# Shaping a minibinder against the transcriptional regulator MraZ

MraZ is a bacterial transcriptional regulator. The site considered here is a largely helical surface, where aromatic and aliphatic side chains lie beside loops bearing acidic residues.

Target sequence: MNQYAFIGQYRHAMDDKGRILIPKPFRSDGDGNQISSYVLTMGYEPCLCLFPKRKWLQIVSDITRTPPTDDFGRLFLRKVLSRAVYQNPDKIGRIIVPQELRSYAELDSDVFINGVIDKIEIWDITVWEQYMKSVRDNKEELDRKFMELGF

Starting binder, 88 residues in four helices: SPRGKLIVIIAIKEYYGIRPWFLMMPIGFTESEVKAGNIKMAILAVQSAIKRAEQLLKQTPEGDKRRRKVYELAIRMLKEVEEELKAM

All structures and outcomes are computed rather than measured, with each effect inferred by comparing predicted interfaces. Each candidate edits the running best, initially the starting binder.

## 1. Candidate R3L/M77R

Against the target, R3L/M77R makes for a far worse predicted binder. Originally, Arg3 in helix 1 grazes target Ser134, and Met77 in helix 4 rests against target Lys145. The candidate cannot be placed reliably. Arg77 might repel that lysine, but neither edit is isolated.

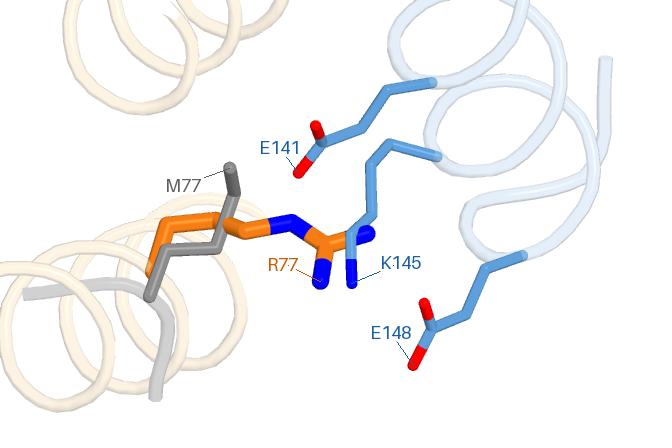
M77R overlaid on the earlier pose, with the old side chain gray, the new one orange and target Glu141, Lys145 and Glu148 blue. The close-ups each come from a single predicted structure, whose polar contacts are dashed; the text goes by what most predictions agree on, which may be fewer bonds.

## 2. Candidate F29M

In this binder, F29M sharply reduces predicted binding. Phe29 in helix 2 lies against target Phe72 and Phe76, and methionine yields no dependable complex. A flexible chain probably substitutes poorly for a ring in this aromatic cluster.

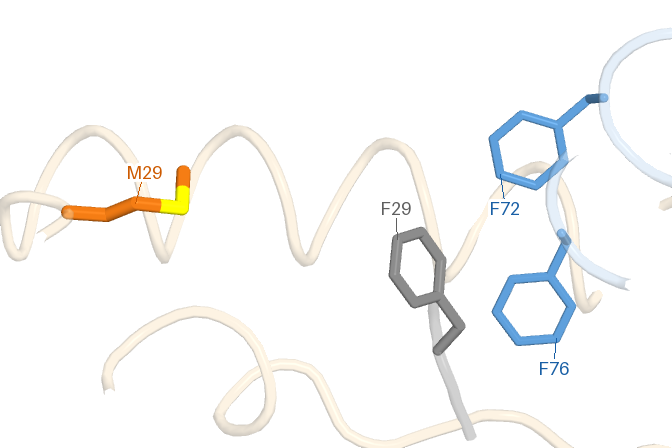
F29M overlaid on the earlier pose, beside target Phe72 and Phe76.

## 3. Candidate V8I/I10V/L44F/K69L

Relative to the running best, V8I/I10V/L44F/K69L greatly lowers predicted affinity. Val8 originally meets target Asn138, Glu141 and Leu142, while Ile10, Leu44 and Lys69 meet target Glu45, Phe72 and Leu149, respectively. The new arrangement is uncertain, leaving the loss unexplained.

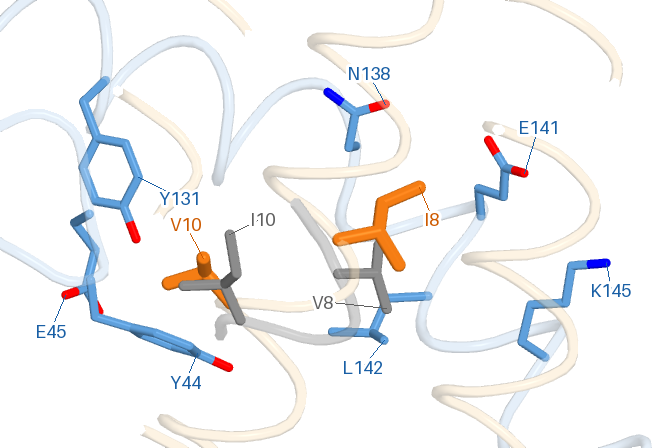
V8I/I10V near target Tyr44, Glu45, Asn138 and Leu142.

## 4. Candidate F22M/M25W/R52D/R66I

F22M/M25W/R52D/R66I is predicted to make a much worse binder. Phe22 and Met25 in helix 2 cover a hydrophobic patch around target Val80, Arg52 hydrogen-bonds to the backbone of target Thr66, and Arg66 touches target Phe151. No trustworthy pose emerges to show which replacement matters.

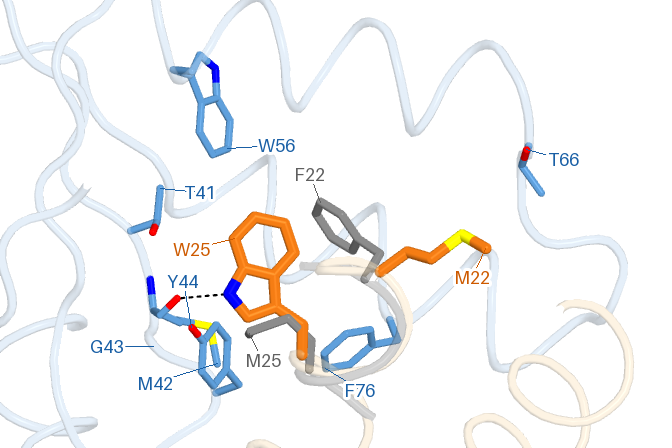
F22M/M25W near target Met42, Tyr44, Trp56 and Phe76.

## 5. Candidate S48N

S48N strongly reduces modelled binding. Ser48 in helix 3 hydrogen-bonds to target Asp70 and sits against target Phe72. The larger asparagine may not fit there, although its placement is too uncertain to confirm this.

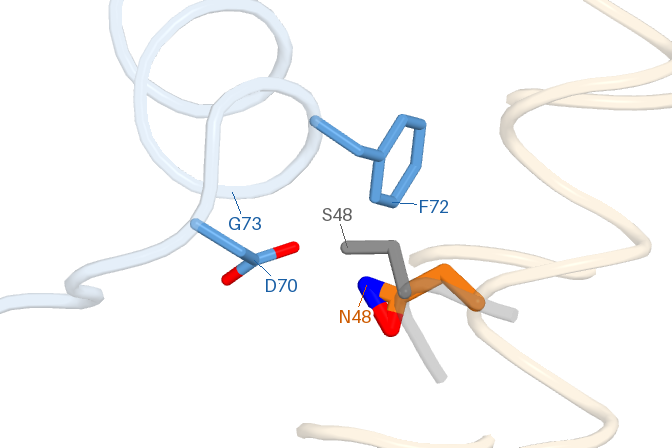
S48N beside target Asp70, Phe72 and Gly73.

## 6. Candidate Y16T

With the running best as the baseline, Y16T greatly raises predicted affinity and is carried forward. Tyr16 in helix 1 touches target Phe146, Leu149 and Phe151, whereas threonine keeps only the last. Meanwhile, binder Phe22 exchanges target Ile63 for Pro68 and Gly73. The binder may settle differently, but the contacts do not clearly explain the gain.

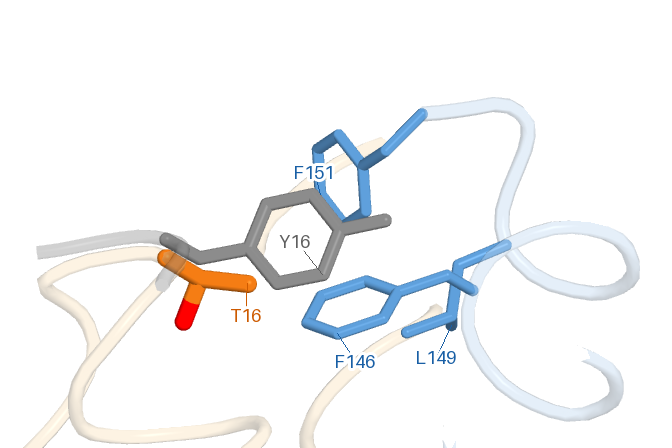
Y16T beside target Phe146, Leu149 and Phe151.

## 7. Candidate W21Y

Against the target, W21Y makes for a far worse predicted binder. Trp21 in helix 2 spans target Tyr44, Phe51 and Ile59, and the candidate has no reliable placement. The smaller ring may fill this space inadequately, at least with its present neighbours.

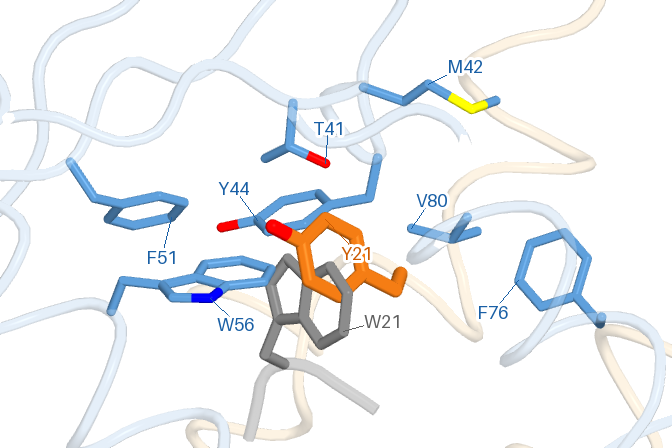
W21Y overlaid on the earlier pose, near target Tyr44, Phe51 and Trp56.

## 8. Candidate T16Y/W21Y/F22L/M25W

In this binder, T16Y/W21Y/F22L/M25W boosts predicted binding, and all four edits are kept. Tyr16 regains its original contacts, Tyr21 retains the tryptophan's partners, and Leu22 meets target Ile63, Pro68 and Leu77. Like the methionine before it, Trp25 touches target Tyr44, Phe76 and Val80, but it also reaches target Trp56 and hydrogen-bonds to the backbone of target Met42.

W21Y fares badly alone, as does the earlier combination containing M25W, so context matters. A smaller ring at position 21 plausibly complements a larger one at 25, one helical turn away.

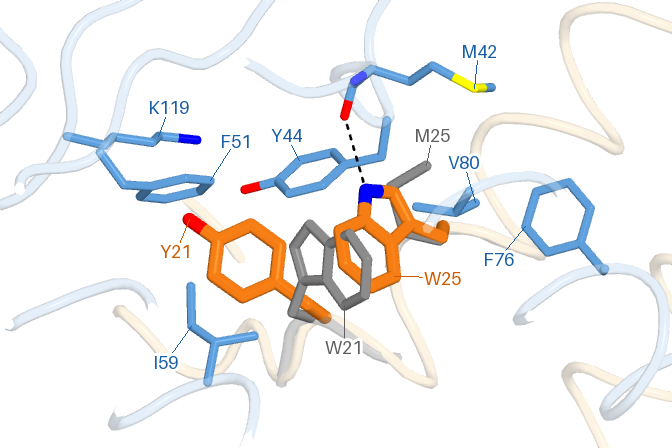
W21Y/M25W among target Met42, Tyr44, Phe51 and Phe76.

## 9. Candidate F29Y/A45L/K69P/L73Y

F29Y/A45L/K69P/L73Y lowers expected affinity far below the running best. Tyr29 leaves target Phe72 and gains target Met42, Val80 and Tyr104, while Leu45 adds target Phe76. Position 69 loses target Phe151, and position 73 loses target Leu149. Proline may also distort helix 4, though its effect is not isolated.

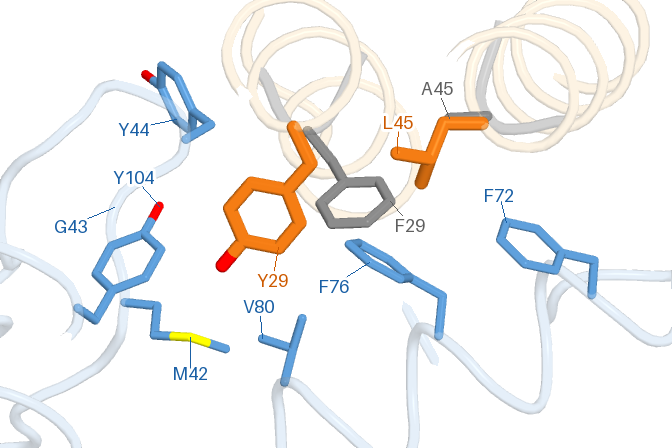
F29Y/A45L near target Met42, Phe72, Phe76 and Tyr104.

## 10. Candidate I10R/E14F

I10R/E14F is predicted to give a much poorer binder. Arg10 keeps the isoleucine's contacts and adds a salt bridge to target Glu45. Phe14 touches target Val116 but forfeits the glutamate's hydrogen bond to target Tyr44 and salt bridge to target Lys119. A hydrophobic ring may suit these charged surroundings poorly, although either edit could be responsible.

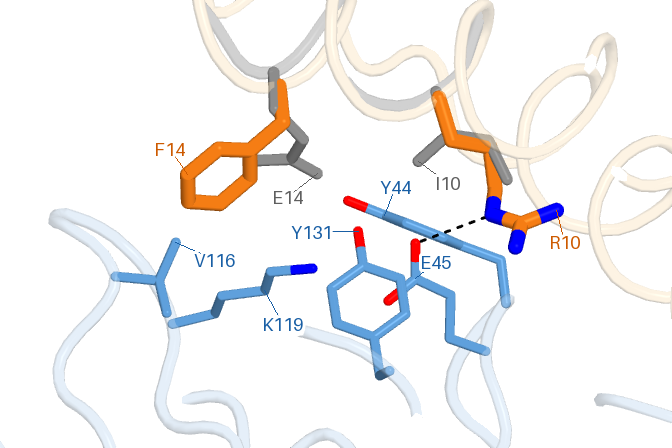
I10R/E14F near target Tyr44, Glu45, Val116 and Lys119.

## 11. Candidate I7L/V8I/Y15F/R19P

In this binder, I7L/V8I/Y15F/R19P reduces predicted binding. Leu7 shifts from target Val135 to Tyr131, Ile8 adds target Lys145, and Phe15 adds target Phe151. In the following loop, Pro19 touches target Asp62 but loses the arginine's salt bridge to target Asp118. Binder Glu14 also loses its hydrogen bond, so polar losses may outweigh the added packing.

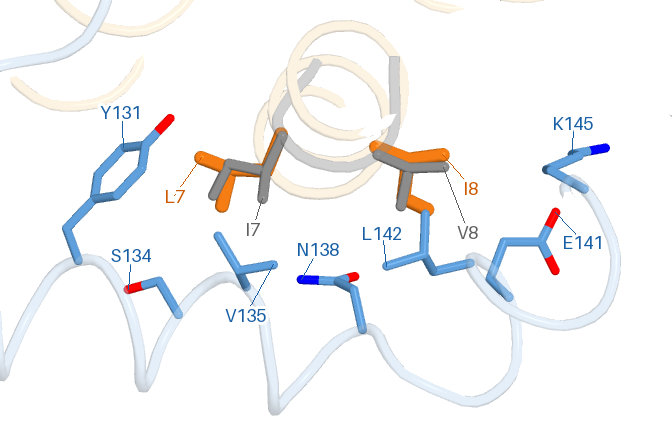
I7L/V8I near target Tyr131, Ser134, Leu142 and Lys145.

## 12. Candidate A11F/L44W

Compared with the running best, A11F/L44W lowers computed affinity. Position 11 extends from target Leu142 to Val135 and Phe146, and position 44 from target Phe72 to Asp71 and Leu75. However, binder Ile12 loses target Leu142, suggesting that the added bulk displaces existing packing.

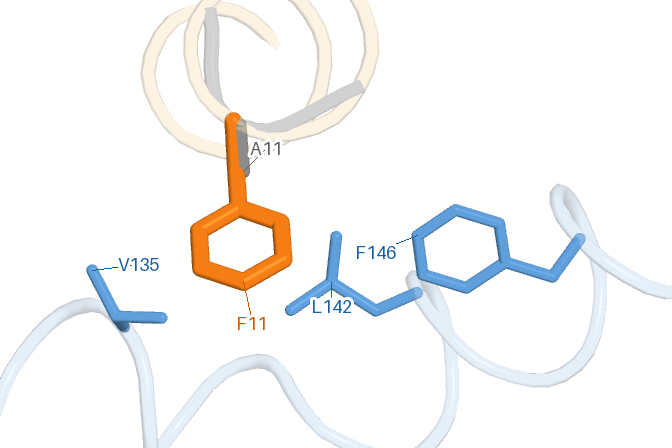
A11F beside target Val135, Leu142 and Phe146.

## 13. Candidate M24L

M24L makes for a worse predicted binder. Both side chains contact target Tyr44 from helix 2. Farther away, Arg52 loses its hydrogen bond to the backbone of target Pro67, and Val70 leaves target Phe151. Branched leucine may shift the binder, but the local contacts offer no explanation.

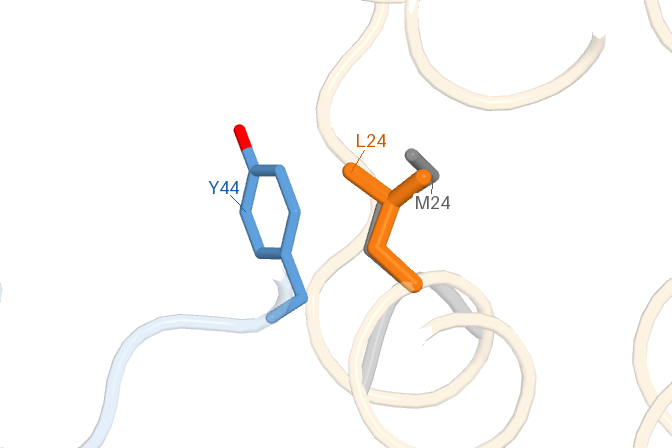
M24L beside target Tyr44.

## 14. Candidate A11Q/P26L

In this binder, A11Q/P26L boosts modelled binding and gives the new running best. Where alanine touches only target Leu142, Gln11 adds target Val135 and hydrogen-bonds to target Glu45 and Tyr131. Leu26 keeps the proline's contact with target Phe76 and adds target Phe72. The amide appears to suit a partly polar site, and leucine may steady helix 2, but their contributions cannot be separated.

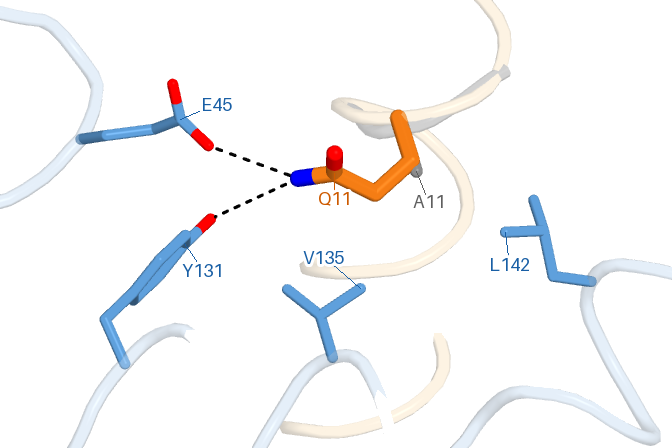
A11Q among target Glu45, Tyr131, Val135 and Leu142.

## 15. Candidate F29Q/K51R/K65E/R76S

F29Q/K51R/K65E/R76S keeps predicted affinity near baseline and is not retained. Gln29 holds target Phe76 but loses target Phe72, while Glu65 gives up a marginal contact. Arg51 gains a salt bridge to target Asp70, as Ser76 loses one to target Glu148. These changes may offset one another, and binder Leu26 may now cover for the missing ring.

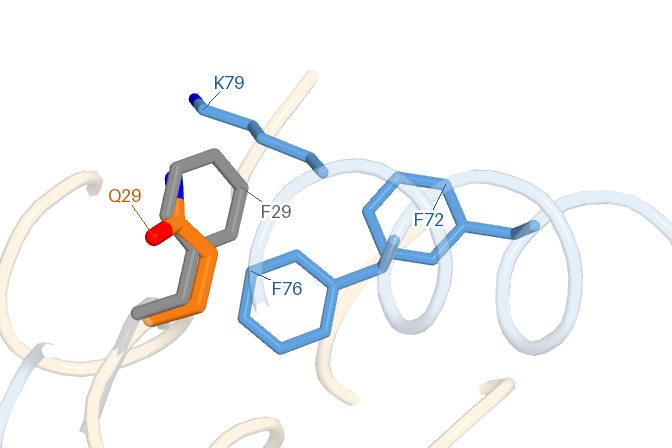
F29Q near target Phe72, Phe76 and Lys79.

## 16. Candidate E14K/Y15H/L26I/R52I

Against the target, E14K/Y15H/L26I/R52I makes for an essentially unchanged predicted binder, so the running best stands. Lys14 forms a salt bridge with target Glu45, and His15 preserves contact with target Phe146. Ile26 loses target Phe72, while Ile52 loses the hydrogen bond to the backbone of target Thr66. Gains and losses may balance.

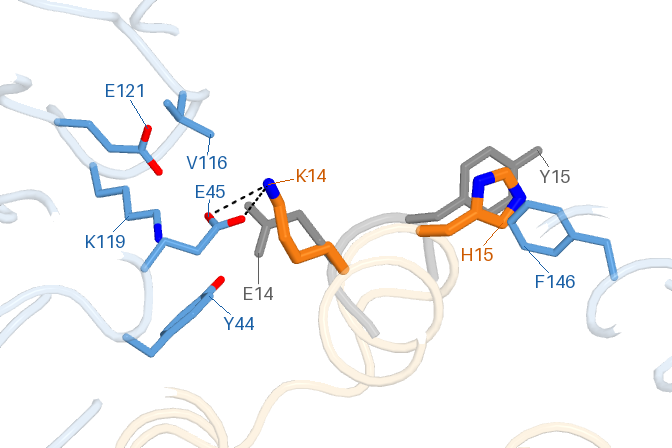
E14K/Y15H near target Tyr44, Glu45 and Phe146.

## 17. Candidate E14K

E14K alone does not appreciably alter predicted binding and is not kept. Glu14 pairs with target Lys119 and hydrogen-bonds to target Tyr44, but lies near target Glu45 and Glu121. Lysine instead rests against that tyrosine and pairs with target Glu45. This mixed-charge patch apparently accommodates either sign.

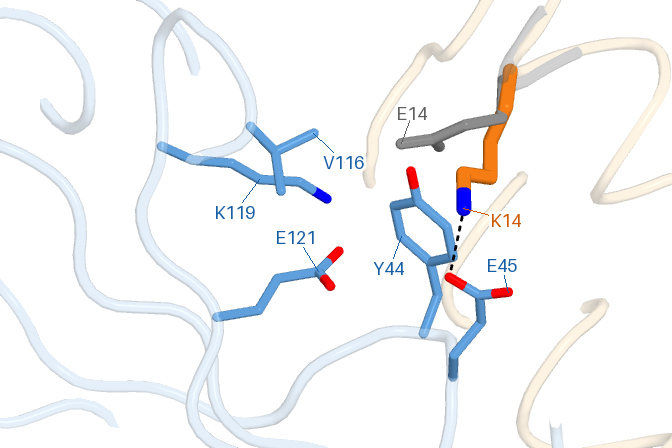
E14K among target Tyr44, Glu45, Lys119 and Glu121.

## 18. Candidate L44W/Q55I

L44W/Q55I leaves expected affinity about level with the running best, which stands. Trp44 contacts target Phe72 as leucine does. Ile55 only grazes target Thr66 and Thr69, giving up the glutamine's hydrogen bond to the backbone of target Pro67. Tolerance of Trp44 here hints that A11F is the liability in candidate 12, although the backgrounds differ.

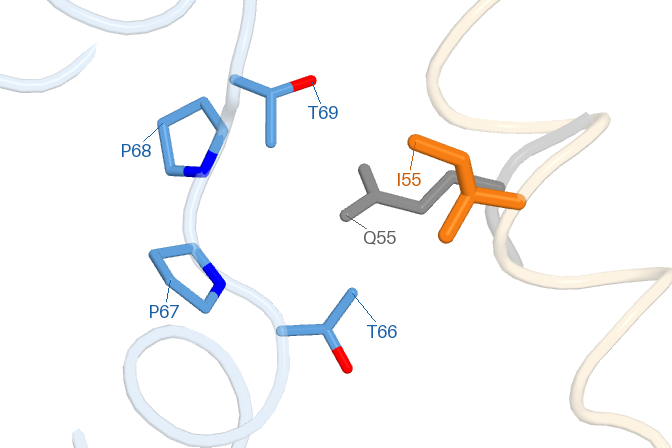
Q55I beside target Thr66, Pro67, Pro68 and Thr69.

## 19. Candidate L44V/R66H

L44V/R66H makes for a comparable predicted binder and is not adopted. Val44 still touches target Phe72, and His66 still touches target Phe151, suggesting that neither contact demands one particular side chain.

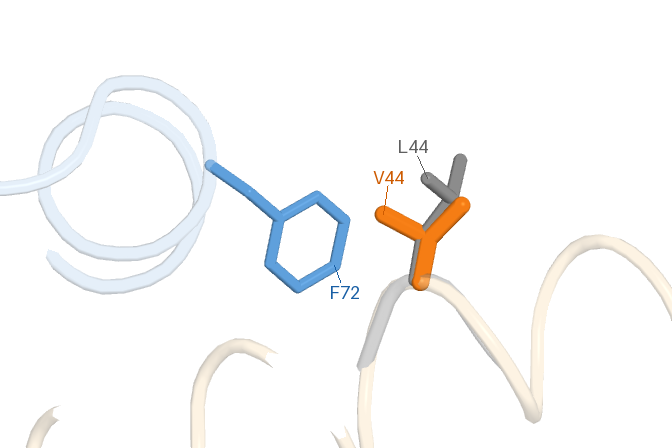
L44V beside target Phe72.

## The resulting design and the target's preferences

The overall best is candidate 14, which differs from the start by A11Q/W21Y/F22L/M25W/P26L. Its interface is confidently modelled, and it is predicted to bind far better than the starting design.

Final sequence: SPRGKLIVIIQIKEYYGIRPYLLMWLIGFTESEVKAGNIKMAILAVQSAIKRAEQLLKQTPEGDKRRRKVYELAIRMLKEVEEELKAM

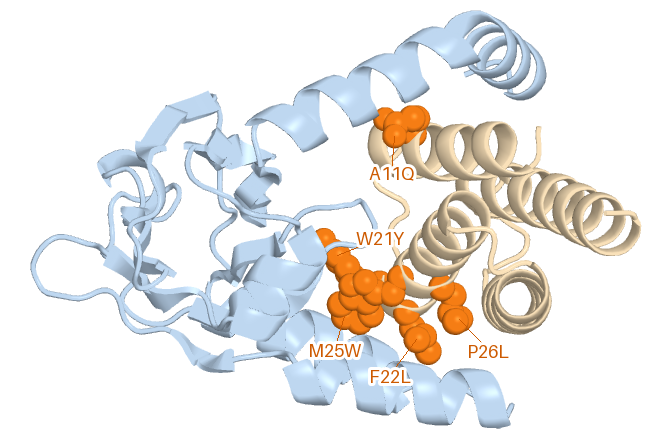
The final complex, with the target pale blue, the binder pale orange and side chains that differ from the start as orange spheres.

The predictions favor a hydrophobic face on helix 2, with Tyr21 and Trp25 introduced together and supported by Leu22, Met24, Leu26 and Phe29. This face covers target Tyr44, Phe51, Trp56, Phe72 and Phe76. Along helix 1 and its following loop, they favor hydrogen-bonding Gln11, either charge at position 14, and Arg19 opposite target Asp118. Helix 3 is best served by small, polar Ser48 beside target Asp70, whereas position 44 can accept hydrophobic side chains of varied size.

The single edits to avoid, in the backgrounds examined, are F29M, S48N, M24L and unaccompanied W21Y. Phenylalanine at binder positions 11 or 14 and proline at 19 or 69 are also suspect, although that evidence comes only from combined edits.